User: The target is a Cys-tRNA(Pro)/Cys-tRNA(Cys) deacylase from Cyanobacteriota.

Target sequence: MKTNAARLLDALDIDYGILTYPVDPNNLVAGATADKLGLPHDQVFKTLVIRGDRNGICLAVLAANAQLNLKALAKLTKDRKVLPVPLKEVQPLTGYIRGGVTALACKRHYPTYVDEWIEAHDHIAVSAGMRGAMLWLTPQDYIKATQATVGAIAM

Starting nanobody, numbered sequentially along the chain: QVQLVETGGGLVQAGGSLRLSCAASGRTISKYSIAWFRQAPGTEREFVALIHFLDMTLYADSVKGRFVISRDNDKNMAYLQMNSLKSEDTAIYYCGASRGKEIFPNIDEDEFDYWGQGTQVTVSS

Co-folded model of the target and the binder:
Amino acid sequence: MKTNAARLLDALDIDYGILTYPVDPNNLVAGATADKLGLPHDQVFKTLVIRGDRNGICLAVLAANAQLNLKALAKLTKDRKVLPVPLKEVQPLTGYIRGGVTALACKRHYPTYVDEWIEAHDHIAVSAGMRGAMLWLTPQDYIKATQATVGAIAM
Amino acid sequence: QVQLVETGGGLVQAGGSLRLSCAASGRTISKYSIAWFRQAPGTEREFVALIHFLDMTLYADSVKGRFVISRDNDKNMAYLQMNSLKSEDTAIYYCGASRGKEIFPNIDEDEFDYWGQGTQVTVSS
């Protein structure tokens, strides 16, 4: 597997595994992916592309079944208001398609915020940057690779 | 160069338990996935269990719930705890090691670069 996300992890000498699963183009939600992998829904993490009214685009990373706390995120980003970007903007902003969005190796660097629940696990699954593949790694290595700020951003 | 040696095989009655060990030398197995395969006479070698180097595990349907794979990187060991043994579990058990990163539903023996010589498990009725 040679995604840009995997190449970044290789360049950082980070250990990771690659989990593959069948893709249902009609059901791309992270919870369905967790079911296919046989993993708890709070061990699979989704990446949302968020626009702040002052500071622009950032990435929010949280458990598959958690909801983003927009007010909590806005406080961390120092914006008055943050909102998810429309789906049509995701690929132009990140280089990734829906169901394959990852904070690893986006075509531009964006500030990344990860929900503190990520640290509750020894290992986590995140998108590999393509549909049908997840990366399996420690949360510490993930935070290092994304340079993420950890905070309470899920509800 | 990884050398693997299986131990712990033997004769056991149906319903019993047995623990296989896979001792590695030459290199630490901390960055290797370890798998157990088995082969009964007249059959092809079949997948039993895998533990990825980041500790995710996979099991063949025939052993799920009865067998537990584990590893101890400090001792350079992997283990297969076999419970509720059945006569169809009779086979030579081989441990294999791979640096491959993939965790697939269908683990192929060709993914493994190093193999032990095997240990016989015989389950009597």

Every structure and binding outcome here comes from computation rather than experiment.

His52→Met with Pro105→Val in the binder: keep or toss?

Advisor: Either; predicted binding is about the same. His52 in CDR2 only grazes target Tyr16 and Gly17, as Pro105 in CDR3 does target Thr20. The variant cannot be placed reliably, so its contacts are unknown. The starting nanobody remains the best design so far.

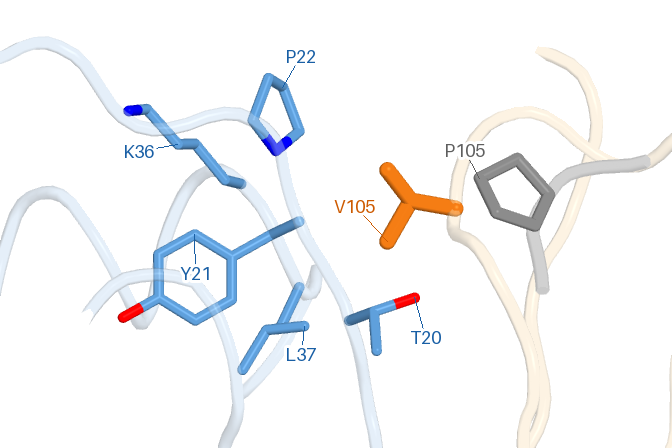
Pro105→Val near target Thr20, Tyr21 and Leu37, with the old side chain gray, the new one orange and target residues blue. The close-ups each come from a single predicted structure, whose polar contacts are dashed; some don't hold up in repeat predictions, and the text doesn't count them.

User: What would you anticipate from Glu102→Ile with Phe104→Asn?

Advisor: A decline in predicted binding, so both are dropped. In CDR3, Glu102 brushes target Met1 and Ile18, and Phe104 brushes target Thr20. Such faint contacts do not explain the decline, and the variant's pose is uncertain.

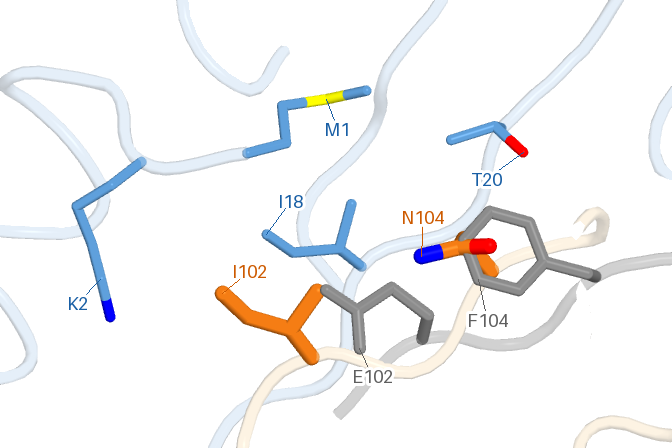
Glu102→Ile and Phe104→Asn near target Met1, Ile18 and Thr20.

User: Is combining Lys31→Arg, Met56→Trp and Pro105→Val favourable?

Advisor: No, it is predicted to be unfavourable, and the starting design stays. Lys31 in CDR1 forms a salt bridge with target Asp15, while Met56 in CDR2 rests against target Leu19, Leu39 and Trp136. Arginine keeps the charge and tryptophan adds bulk, but without a dependable pose, none of the three substitutions can be singled out.

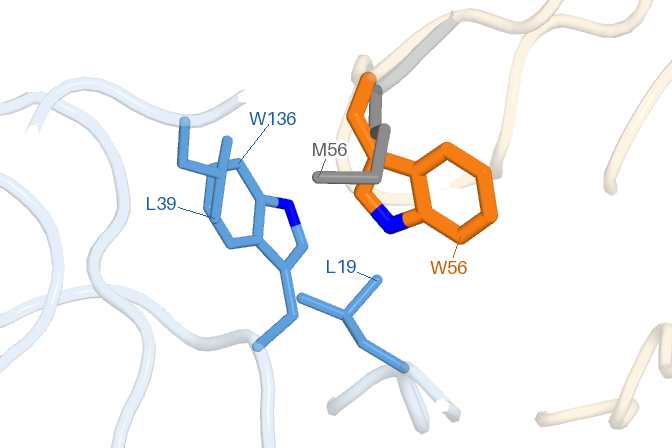
Met56→Trp laid onto the earlier design's pose, beside target Leu19, Leu39 and Trp136.

User: Describe how a variant with His52→Thr and Asp55→Leu binds compared with the best design so far.

Advisor: It is predicted to bind more weakly and is set aside. Both original CDR2 residues make only glancing contact, His52 with target Tyr16 and Gly17, and Asp55 with target His123. The new contacts are unresolved, leaving the cause open.

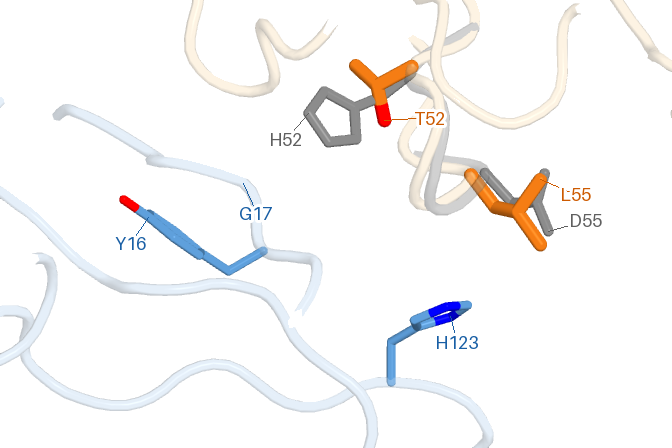
His52→Thr and Asp55→Leu overlaid on the earlier pose, near target Tyr16, Gly17 and His123.

User: Would Phe104→Asn, Pro105→Val and Asn106→Glu together be expected to raise or lower binding?

Advisor: Raise it, by the prediction, making this the best design so far. In CDR3, Phe104 and Pro105 only skim target Thr20. Now Asn104 hydrogen-bonds to that threonine, while Val105 pairs with its backbone and packs against target Thr20, Tyr21 and Leu37. Glu106 reaches target Pro22, whereas Asn106 has no steady partner.

Binder Ile103 also gains a backbone hydrogen bond with target Thr20, and Glu102 settles against the same residue, though Phe53 and Ile103 lose their packing on target Asp15 and Leu19, respectively. Proline lacks a backbone NH, so replacing it plausibly lets CDR3 pair further along the target strand. Yet the earlier variants with Val105 or Asn104 bring no gain, so the combination seems to matter.

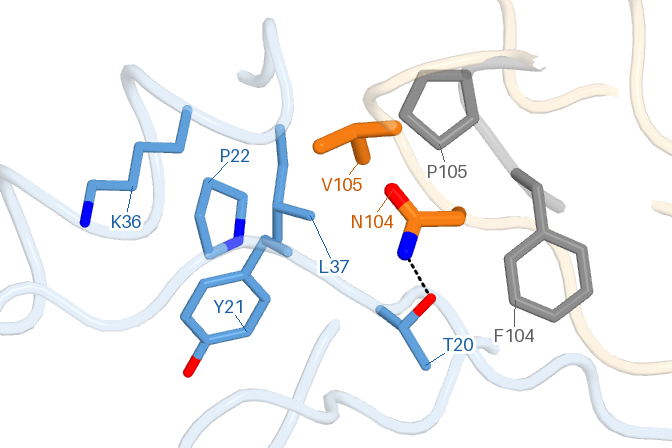
Pro105→Val and Phe104→Asn beside target Thr20, Tyr21, Pro22 and Leu37.

User: With Lys31→Arg and Met56→Phe, is binding tightened or loosened?

Advisor: Greatly tightened in the model, and both substitutions are carried forward. Arg31 preserves the salt bridge with target Asp15. Met56 at this stage touches target Leu19 and Trp136, and Phe56 extends that to target Leu37 and Leu39. The aromatic ring probably fills this hydrophobic patch more fully, although its contribution cannot be separated from arginine's.

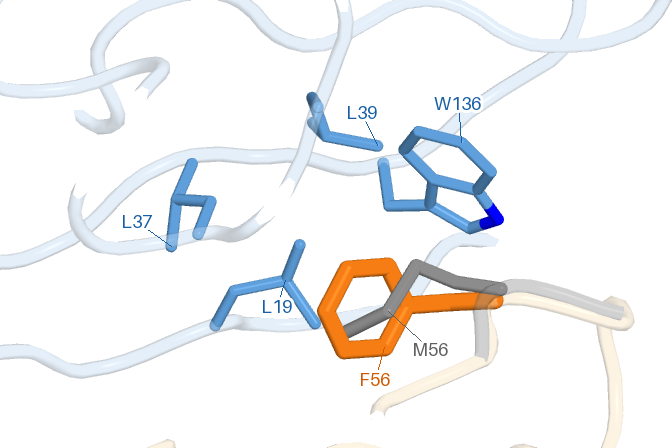
Met56→Phe among target Leu19, Leu37, Leu39 and Trp136.

User: Arg31→Val with Asn104→His: keep or toss?

Advisor: Toss; predicted binding worsens sharply. Val31 has no steady contact, so the salt bridge to target Asp15 disappears. His104 hydrogen-bonds to and packs against target Thr20, which Asn104 only grazes in the best design so far. The lost charge pair is the likelier cause, though it is not tested alone.

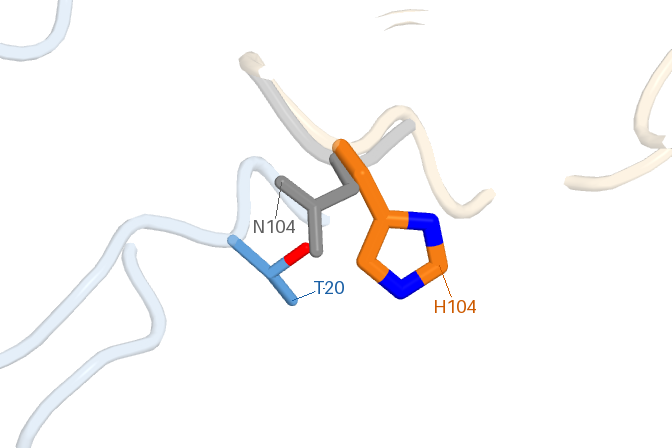
Asn104→His beside target Thr20.

User: What outcome would you expect from Arg31→Lys, Ile103→Tyr and Asn104→Leu?

Advisor: A steep predicted decline, so none is kept. Binder Ile103 makes backbone hydrogen bonds with target Ile18 and Thr20, which a bulkier tyrosine might disturb. Lysine retains the charge suited to target Asp15, while leucine removes a polar group near target Thr20. No trustworthy pose shows which change matters.

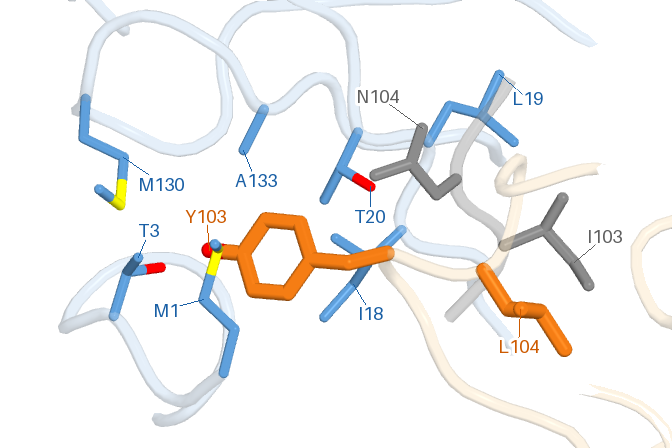
Ile103→Tyr and Asn104→Leu laid onto the earlier pose, near target Ile18, Leu19 and Thr20.

User: Could you say whether Leu54→Arg, Phe56→Val and Glu106→Asp make a favourable set?

Advisor: No, they are predicted to be strongly unfavourable and are discarded. Leu54 in CDR2 lies against target Asp15, Tyr16 and Trp136, Phe56 covers the hydrophobic patch, and Glu106 meets target Pro22. Adding charge at the first position and shortening the other two may cost packing, but the variant's placement is uncertain.

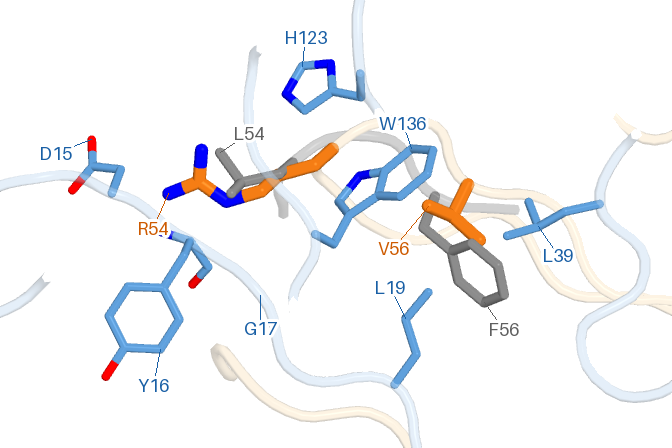
Leu54→Arg and Phe56→Val near target Asp15, Tyr16, Leu19 and Trp136.

User: How does a variant with Phe53→Trp and Lys101→Gln compare with the best design so far?

Advisor: It is modelled as binding far more weakly and is not retained. Phe53 in CDR2 hardly reaches target Tyr16. Lys101 in CDR3 leans on that tyrosine and pairs with the backbone of target Ile18. Glutamine could make the same backbone bond, so lost charge or tryptophan's bulk may be responsible, with no reliable structure to decide.

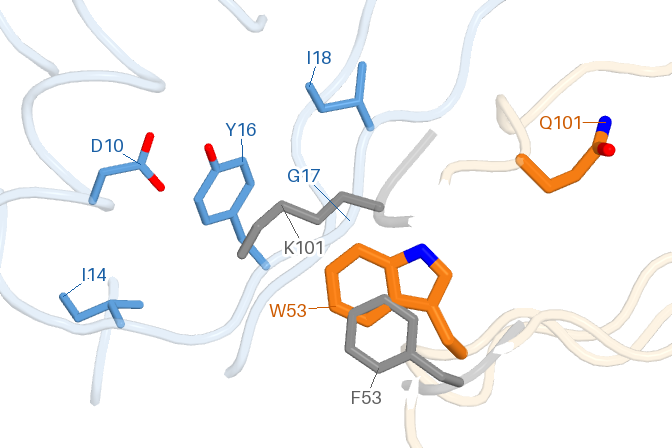
Lys101→Gln and Phe53→Trp overlaid on the earlier pose, near target Asp10, Tyr16 and Ile18.

User: Would Lys101→Arg, Glu102→Gly and Val105→Phe raise or lower binding?

Advisor: They are expected to lower it considerably, so all are dropped. Alongside Lys101, binder Glu102 hydrogen-bonds to the backbone of target Met1 and contacts target Ile18 and Thr20. Val105 pairs with target Thr20 and sits against Tyr21 and Leu37. Glycine's flexibility and the larger side chains could upset this strand pairing, though the new arrangement is unresolved.

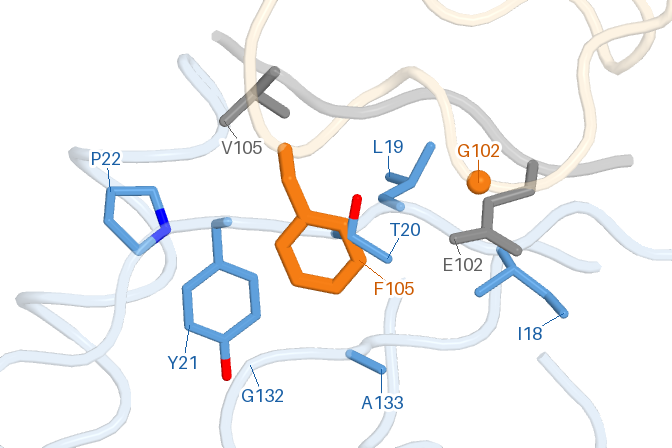
Val105→Phe and Glu102→Gly laid onto the earlier pose, along target Ile18 to Pro22.

User: Do Phe56→Asp and Asn104→His tighten or loosen binding?

Advisor: They loosen it greatly, according to the prediction, and neither is kept. Asn104 only brushes target Thr20, but Phe56 nestles among target Leu19, Leu37, Leu39 and Trp136. A short, charged aspartate probably suits those nonpolar neighbours poorly. That is an inference from chemistry, since no clear pose emerges.

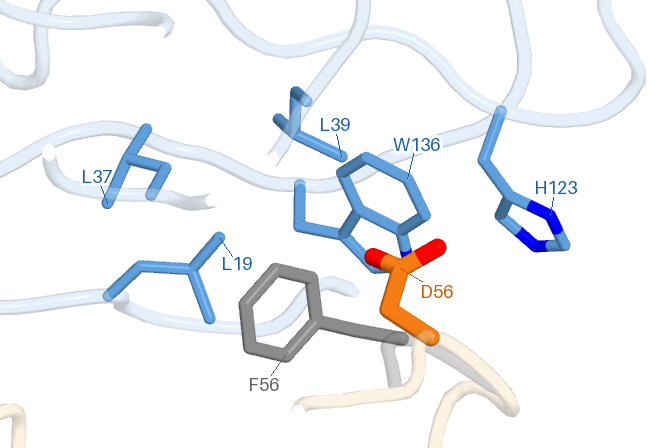
Phe56→Asp overlaid on the earlier pose, among target Leu19, Leu37, Leu39 and Trp136.

User: Phe56→Trp with Asn104→Ser: keep or toss?

Advisor: Either; computed binding is essentially unaffected, so Phe56 and Asn104 stay. Trp56 covers the same patch as phenylalanine and adds a hydrogen bond to the backbone of target Leu37. Ser104, like asparagine, just skims target Thr20. The patch appears to accept either large aromatic here, so the earlier decline involving Met56→Trp is no general verdict on tryptophan.

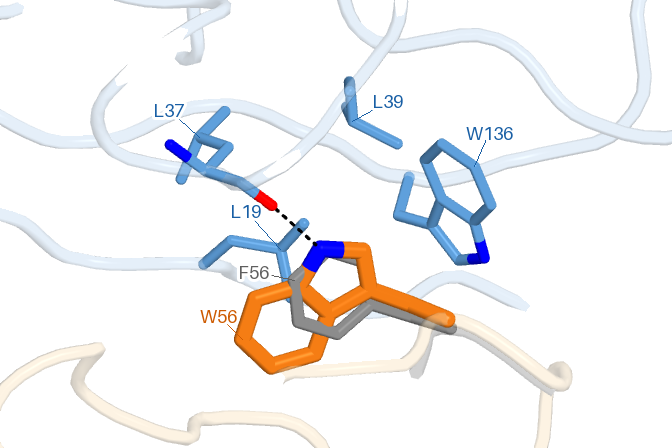
Phe56→Trp among target Leu19, Leu37, Leu39 and Trp136.

User: If the binder carries Phe56→Leu and Asn104→Tyr, what would you anticipate?

Advisor: A large decline in predicted binding, so the pair is rejected. Leucine is hydrophobic but may not span the target's leucines and Trp136 as a ring does. Alternatively, tyrosine may fit poorly beside target Thr20, where asparagine makes little contact. The pose is too uncertain to tell.

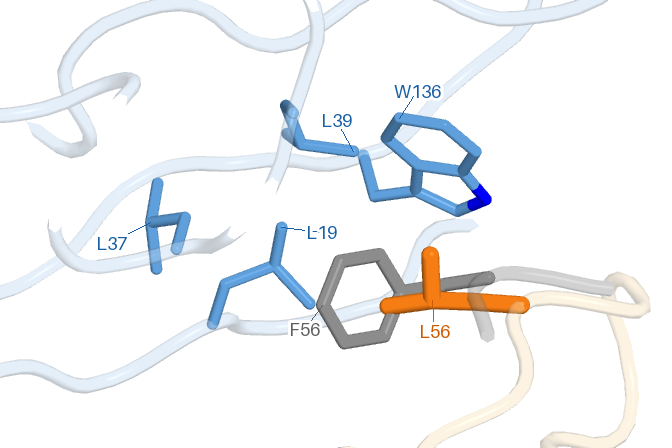
Phe56→Leu beside target Leu19, Leu37, Leu39 and Trp136.

User: Is His52→Met with Asp55→Gly a favourable change?

Advisor: Yes, it is predicted to be favourable, and this becomes the best design so far. His52 only grazes target Gly17 and Trp136, whereas the flexible, nonpolar Met52 packs against target Gly17 and Leu19. Position 55 has marginal contact with target Trp136 before and after. Glycine may help CDR2 adjust, and since Met52 brings no gain in the first variant, it cannot take sole credit.

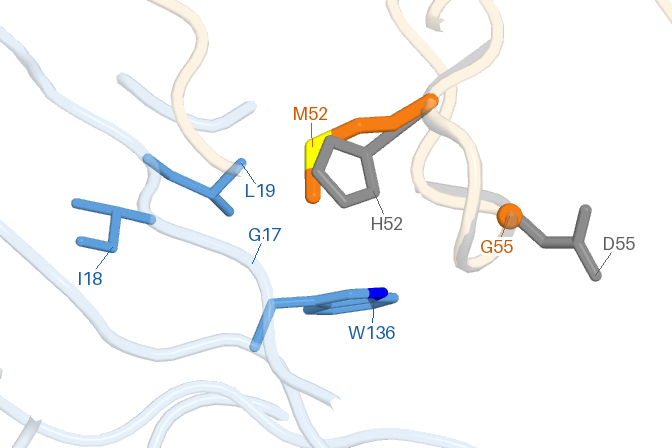
His52→Met and Asp55→Gly near target Gly17, Leu19 and Trp136.

User: Describe how a variant with Thr57→Ile, Gly100→Asn and Glu109→Ala binds.

Advisor: It is predicted to bind about as well as the best design so far, which stays unchanged. Position 57 in CDR2 and positions 100 and 109 in CDR3 have no lasting target contact in either form, which probably explains the tolerance.

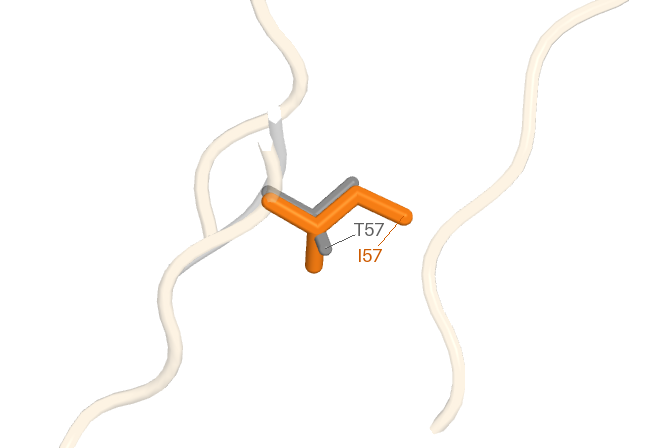
Thr57→Ile, with no target residue close enough to be drawn.

User: Would Met52→His, Leu54→Phe and Val105→Gly be expected to raise or lower binding?

Advisor: Lower it substantially, in the prediction, so none is adopted. His52 gives up the packing on target Gly17 and Leu19. Phe54 contacts target Tyr16, Gly17, His123 and Trp136 but lacks Leu54's backbone hydrogen bond to that tryptophan. Gly105 lets go of target Thr20 and Tyr21.

The pose also shifts. Binder Arg31 gains a salt bridge with target Asp13, and Lys101 and Ile103 gain packing on target Ile18 and Gly17, respectively. However, Phe56 leaves target Leu37 and Leu39, and Lys101 loses a salt bridge with target Asp10. The new contacts apparently fail to compensate.

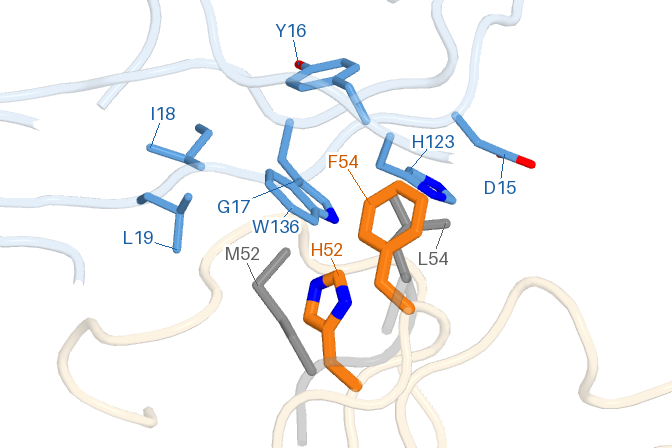
Leu54→Phe and Met52→His near target Tyr16, Gly17, His123 and Trp136.

User: Which design is best overall, and what does this target want from a binder?

Advisor: The best carries Lys31→Arg, His52→Met, Asp55→Gly, Met56→Phe, Phe104→Asn, Pro105→Val and Asn106→Glu. It is predicted to bind far better than the start, with a confidently modelled interface.

Its sequence: QVQLVETGGGLVQAGGSLRLSCAASGRTISRYSIAWFRQAPGTEREFVALIMFLGFTLYADSVKGRFVISRDNDKNMAYLQMNSLKSEDTAIYYCGASRGKEINVEIDEDEFDYWGQGTQVTVSS

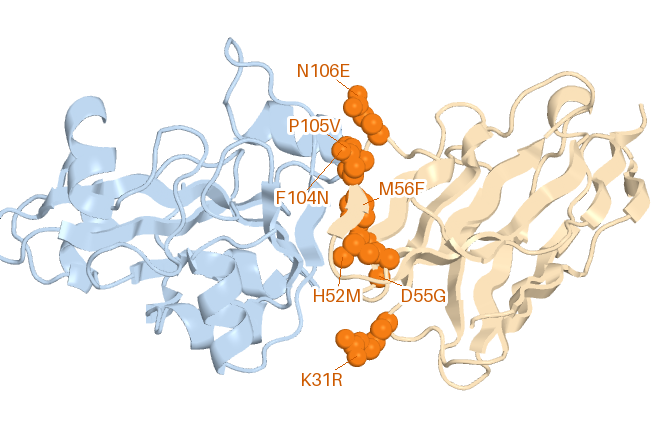
The final complex, with the target pale blue, the binder pale orange and side chains that differ from the start as orange spheres.

The predictions favour a CDR3 that pairs with the target's strand, with the backbones of binder Lys101, Ile103 and Val105 bonding along target Ile18 and Thr20. Side chains reinforce this: positive Lys101 meets target Asp10, Glu102 bonds to target Met1, compact Val105 rests on target Tyr21, and Glu106 on target Pro22. A small polar residue, asparagine or serine, suits binder position 104.

In CDR2, they favour a large aromatic at 56 against target Leu19, Leu37, Leu39 and Trp136, supported by nonpolar Met52 and Leu54, with glycine at 55. A positive residue at binder position 31 seems worth retaining, although its salt bridge to target Asp15 is not among the final design's main contacts.

Most substitutions come in groups, so individual blame is tentative. Still, the predictions argue against smaller or charged residues at binder position 56, arginine or phenylalanine at 54, glycine at 102 or 105, and bulky aromatics from 103 to 105.